The target is a bacterial GntR family transcriptional regulator.

Target sequence: MKIDVNSLVPIYVQIANAIEDDILSGTLEESGTCYSQLVIAKELTVNPATAAKGINLLVGRGILEKQRGLAMIITPNAKKKIMNRRKNETFEKLVKDLVNTAKKLDLSQDYVLETIKKHYKEDK

Starting binder sequence: SVLDAYSEEKQEKIIEKADYLFDLYVNDPDEFLAVLRKEGISEDMYDRLQGMSAQEQIEAFLAMGAYILFYAQ

Here is the predicted structure of the unmutated complex.
Amino acid sequence: MKIDVNSLVPIYVQIANAIEDDILSGTLEESGTCYSQLVIAKELTVNPATAAKGINLLVGRGILEKQRGLAMIITPNAKKKIMNRRKNETFEKLVKDLVNTAKKLDLSQDYVLETIKKHYKEDK
Amino acid sequence: SVLDAYSEEKQEKIIEKADYLFDLYVNDPDEFLAVLRKEGISEDMYDRLQGMSAQEQIEAFLAMGAYILFYAQ
């Protein structure tokens, strides 16, 4: 697992995304155990609270589940949840960028919609 | 590191206990303090942890995990 201290992406988000990448690749198995947050902090030389924040982000996303007195577990449908969330976020960002660019160029909503329809027809 | 004194099997258990304690410390301080009382660890440990560096905190949690698993009554 690597982090980029020069990135605009917060370190705790980078930790969460790296864990998700390892789930998608199969390095971490669904229904298996996740990495220790203290070991992450030690190996990456980051504050333990930063590693915990990354882990808590994944709990909030439904990717990890806490167990009393035990290691955190990767949920059974984690891969599907990760892919669905990343697909939705990527598409939403692209749409926002399209709309902002269209407004800066004084393009009407009708023009934007017709252009989208045209491209759907071009790719059968 | 505290882990160097232990076999791989024991290291795994210590790490798991330490992670649980750290999760309580961050997310449920009242329960963390209850665990300290139960295990005979001074509750002033909470204030001491607030003053520790990142590396010191990591080793403190590993030490508490080992203590609870292998030395607490």

Every structure and effect described here is computed, and none has been confirmed by experiment.

The D19->I swap sharply reduces predicted affinity for the target. In the binder's first helix, D19 hydrogen-bonds to target S36 and to the backbone of target Q37 and L38. An isoleucine side chain cannot make these bonds, which may be why the candidate finds no reliable placement. The starting binder remains the template, the best design so far and the one each new swap is made on.

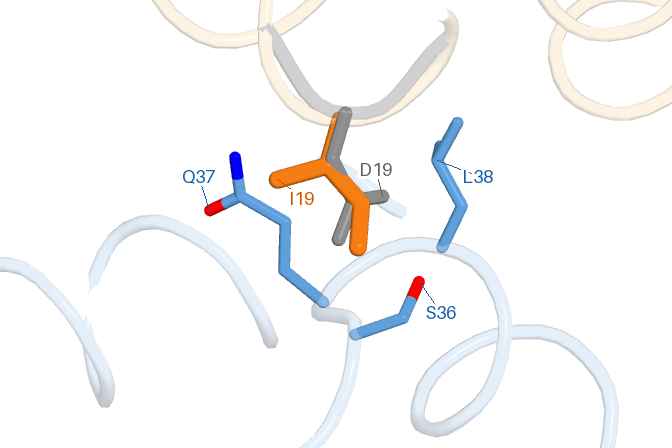
D19->I is overlaid on the earlier pose, with the old side chain in gray, the new one in orange, and target S36, Q37 and L38 in blue. Only one of the repeated predictions is pictured each time, with dashes for its possible hydrogen bonds; the text goes by what most predictions agree on, which may be fewer bonds.

Let's talk about S1->D. It leaves predicted binding about the same. The binder's first residue trades a hydrogen bond to target K42 for a salt bridge, while binder E59 loses its own bridge to that lysine. The two changes plausibly cancel, and the swap is not kept.

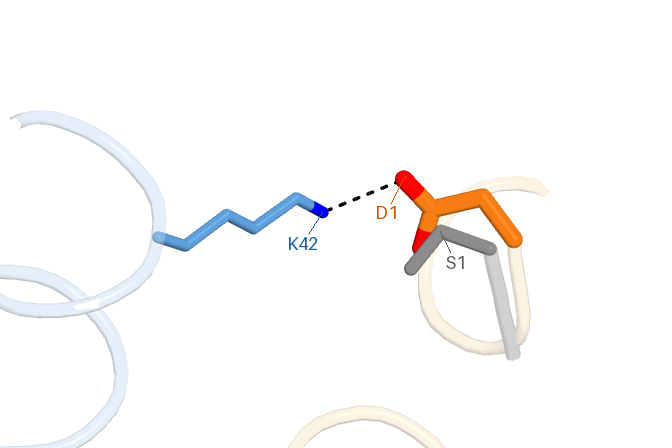
S1->D is shown beside target K42.

Predicted affinity following I58->L + F61->V turns out far lower. In the template's fourth helix, I58 rests against target A41, K42 and P48, and F61 grazes target L38. The candidate cannot be placed with confidence. Both swaps preserve hydrophobicity, so shape probably matters here, though neither can be blamed alone.

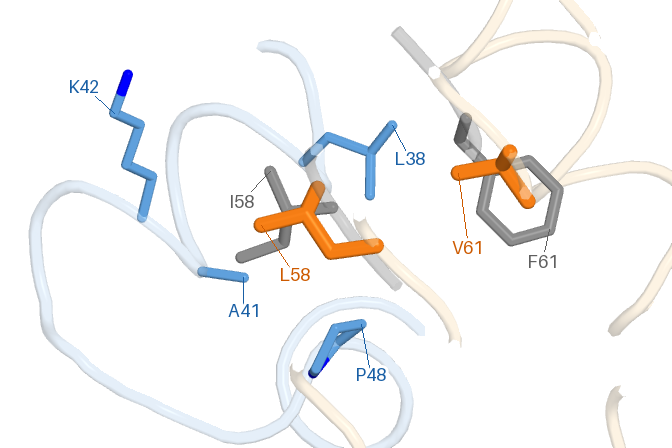
I58->L + F61->V appears with target L38, A41, K42 and P48.

The E16->I + Q57->V pair greatly enhances predicted affinity. Binder position 16 gives up its contact with target A71, including a hydrogen bond to the backbone, but now meets target L70 with a hydrophobic side chain. Binder V57 settles against target P48, which Q57 only brushed, while binder A54 eases away from it. Better nonpolar matching at either site could explain the gain, and both swaps enter the template.

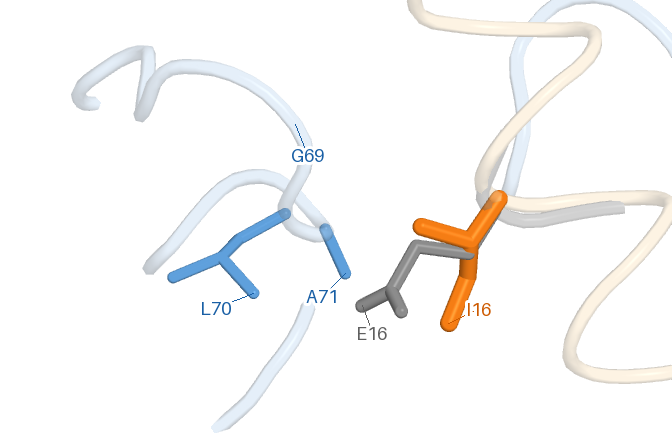
E16->I is drawn near target G69, L70 and A71.

Now consider A54->N. It helps modelled binding. In the binder's fourth helix, the small alanine only skims target V46, N47 and P48, whereas asparagine reaches far enough to sit against N47 and P48. That closer fit seems to outweigh a lost contact between binder F22 and target Q37. N54 is carried forward.

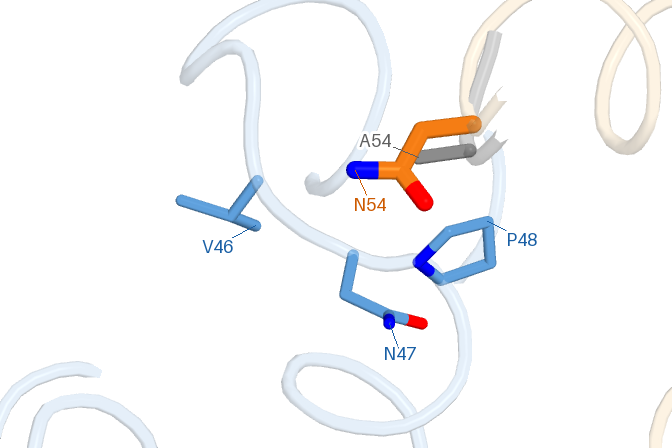
A54->N is shown with target V46, N47 and P48.

Computed affinity after A18->G comes out lower. Either residue makes only glancing contact with target L38, and binder F61 even gains contact there, so the contacts do not explain the drop. Glycine's flexibility may destabilize the binder's first helix.

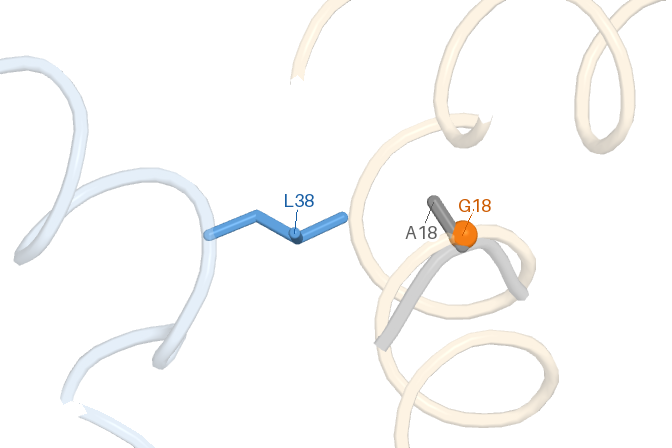
A18->G appears beside target L38.

The N54->I swap strongly reduces predicted affinity. Isoleucine keeps the contacts with target N47 and P48 and adds target V46, so touching more of the target is no guarantee of improvement. A side chain branched at its beta carbon, next to the backbone, may fit this helical position poorly.

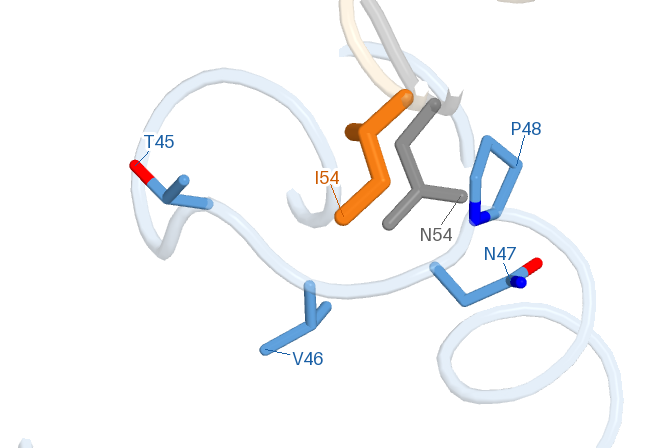
N54->I is drawn with target T45, V46, N47 and P48.

Let's look at D19->H. It badly hurts predicted binding, and no dependable bound arrangement emerges. Histidine can form hydrogen bonds, but its bulky, mostly neutral ring probably cannot stand in for a compact carboxylate against target S36 and the Q37 and L38 backbone.

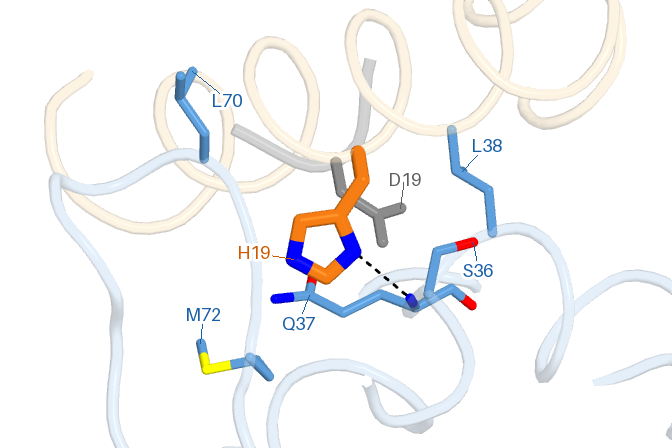
D19->H is shown among target S36, Q37, L38, L70 and M72.

Expected affinity following N54->T turns out far lower. Threonine still touches target P48 but loses target N47. It is polar like asparagine yet beta-branched like isoleucine, which supports the idea that branching is the difficulty. The template keeps N54.

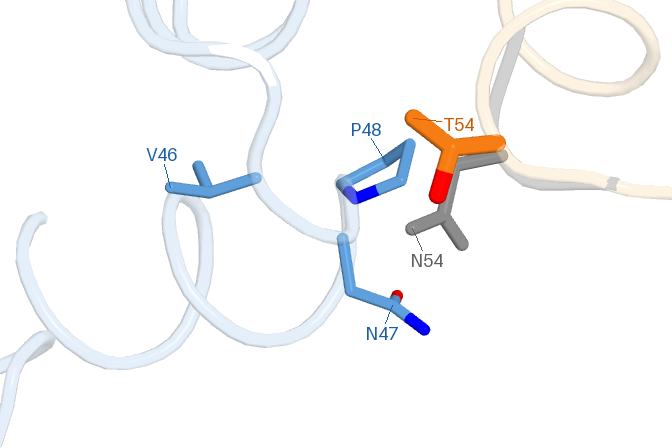
N54->T appears with target V46, N47 and P48.

The I16->V + D19->N pair greatly reduces modelled affinity and leaves the binder's placement uncertain. In the current template, I16 lies against target L70 and A71, and valine has less reach. Asparagine keeps the shape of binder D19 but removes its charge. The earlier swaps at position 19 make that change the likelier cause, although this candidate cannot separate the two.

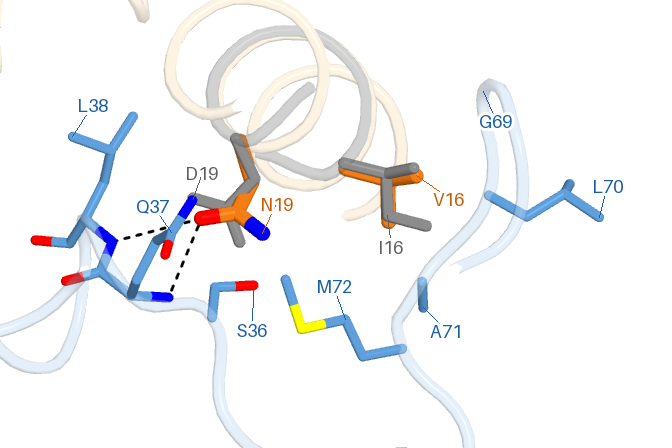
I16->V + D19->N is drawn with target S36, Q37, L38, G69, L70, A71 and M72.

Take F22->M next. It hurts predicted binding severely. From the binder's first helix, the phenylalanine ring covers target L38, P48, A49 and A52. Methionine picks up target Q37 but lets go of A49 and A52, and the backbone of binder D19 loses its hydrogen bond to target Q37. New contacts from binder V26 and N27 do not compensate, suggesting that this patch suits the ring's particular shape.

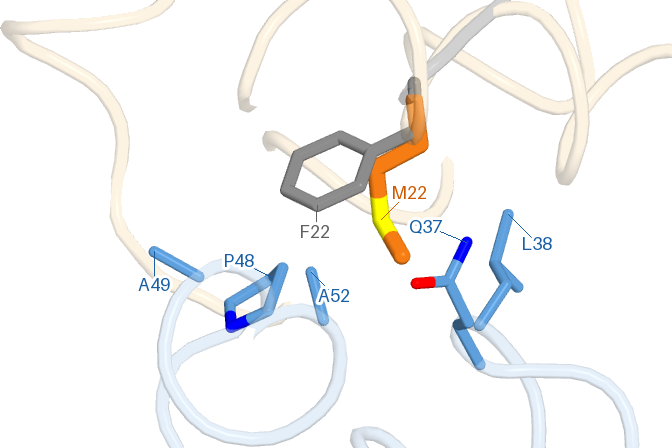
F22->M is shown with target Q37, L38, P48, A49 and A52.

Computed affinity following I58->Q ends up far lower. Glutamine retains target K42 but loses A41 and P48. Among other shifts, binder I15 leaves target V39, and binder E31 gains a salt bridge with target R68. A polar amide is probably a poor match for the nonpolar surface that isoleucine covered.

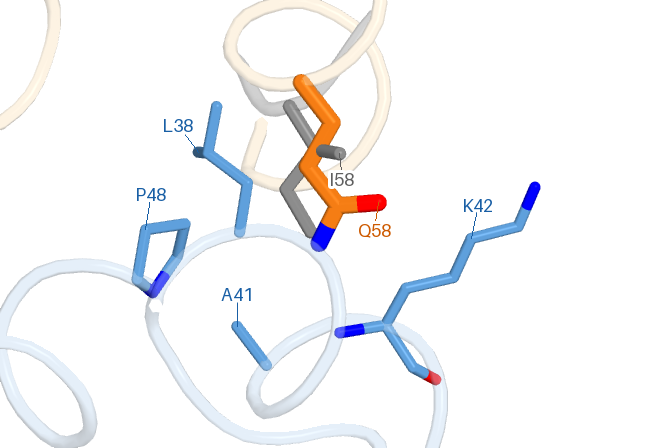
I58->Q appears near target L38, A41, K42 and P48.

The E31->K swap is roughly neutral for predicted affinity. In the binder's second helix, E31 hardly reaches target R68, and lysine makes no lasting contact. The position seems peripheral enough to tolerate a charge reversal, and the template stays as it is.

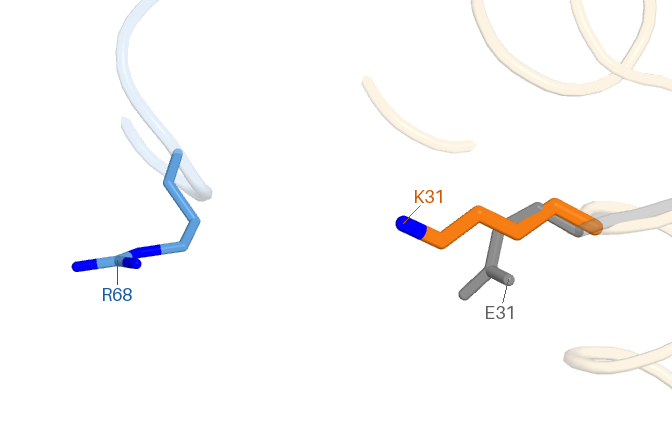
E31->K is drawn beside target R68.

Let's turn to F61->I. It does major harm to modelled binding. Isoleucine engages target L38 more firmly than phenylalanine did, while binder F22 exchanges target A49 for Q37. These contacts do not readily explain so large a loss, but the aromatic ring may help support the binder's own fold.

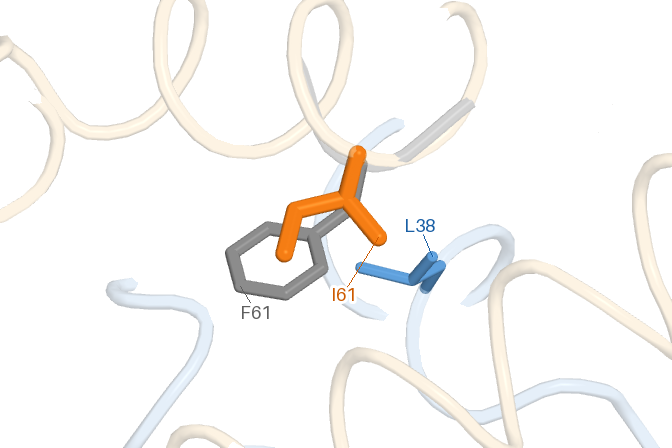
F61->I is shown next to target L38.

Predicted affinity after F22->W + E59->D turns out much lower. Tryptophan keeps phenylalanine's partners and adds target Q37, but the backbone of binder D19 loses its hydrogen bond to that residue. The shorter D59 drops the salt bridge to target K42, and binder S1 loses its bond there too. Crowding by the larger ring, the lost charge pair, or both could be responsible.

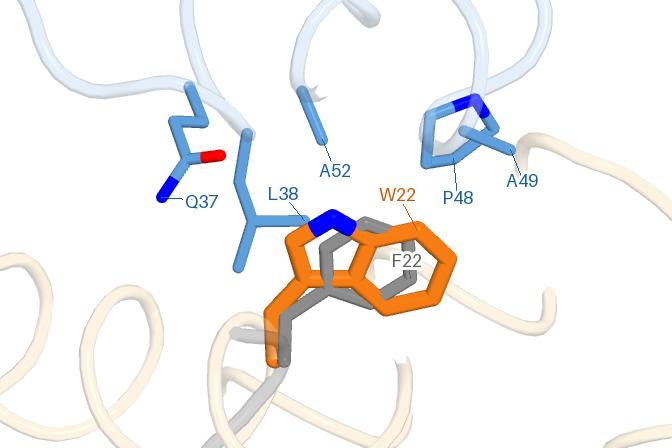
F22->W appears with target Q37, L38, P48, A49 and A52.

The I15->V swap makes little difference to expected affinity. Valine still meets target V39 and adds target S36, and binder D23 gains a hydrogen bond to target Q37. Meanwhile, binder S1 and E59 release target K42, and binder Y20 leaves target R68. Gains and losses appear to balance, and the template keeps I15.

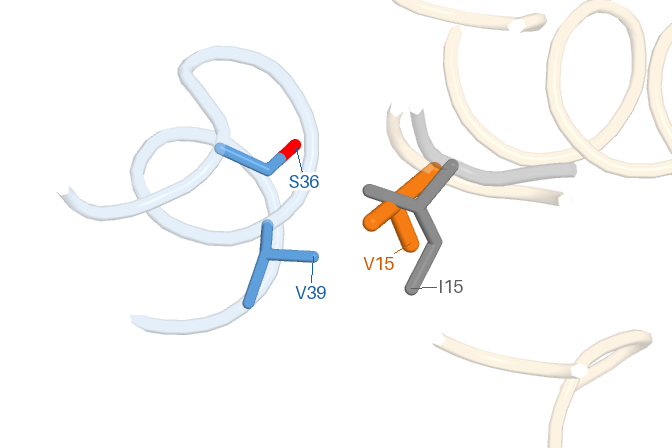
I15->V is drawn with target S36 and V39.

Let's talk about L62->Y. It helps predicted binding. Leucine in the binder's fourth helix has no stable contact with the target, whereas the longer tyrosine reaches target L38. Binder V26 also meets target A52, binder N27 hydrogen-bonds to target N56, and binder D19 replaces its backbone's bond to target Q37 with one from its side chain. These gains apparently outweigh binder S1 losing target K42 and binder F22 losing target A49. Y62 joins the template.

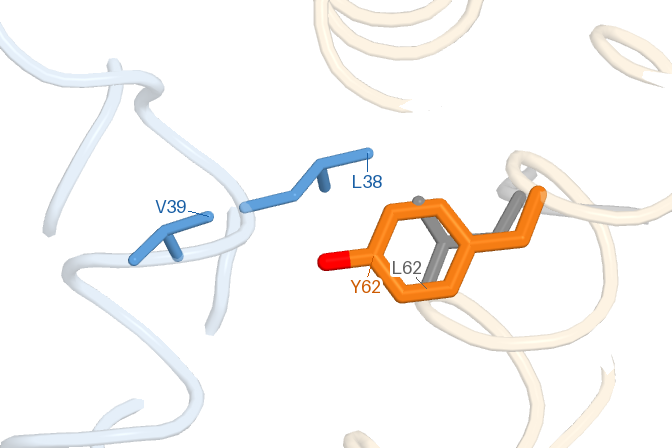
L62->Y is shown near target L38 and V39.

The best design overall carries E16->I + A54->N + Q57->V + L62->Y. Its interface is modelled with confidence, and it is predicted to bind far better than the starting binder.

Final binder sequence: SVLDAYSEEKQEKIIIKADYLFDLYVNDPDEFLAVLRKEGISEDMYDRLQGMSNQEVIEAFYAMGAYILFYAQ

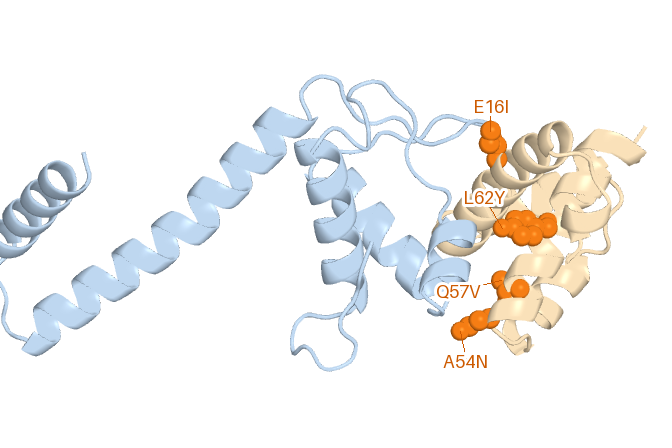
The whole final complex shows the target in pale blue and the binder in pale orange, with side chains that differ from the start as orange spheres.

For this target, the predictions favor a polar anchor surrounded by closely fitted hydrophobic side chains from the binder's first and fourth helices. The anchor is binder D19, which bonds to target S36, Q37 and L38 at the start of a helix, where exposed backbone amides generally welcome a small, negatively charged group. Further polar links join binder D23 to target K66 and binder N27 to target N56.

Around the anchor, the predictions favor binder F22 against target L38 and P48, binder I58 against target A41, K42 and P48, and the binder's aromatic F61 and Y62 against target L38. Nonpolar I16 and V57 are favored as a pair in the binder, and asparagine is the preferred residue among those tried at position 54, facing target N47 and P48. Binder positions 1, 15 and 31 tolerate the swaps tried without a clear benefit.

The predictions argue against replacing binder D19, placing glycine at 18, or using beta-branched residues at 54 or 61. They also disfavor trading the ring at 22 for a flexible chain, or the isoleucine at 58 for a polar residue.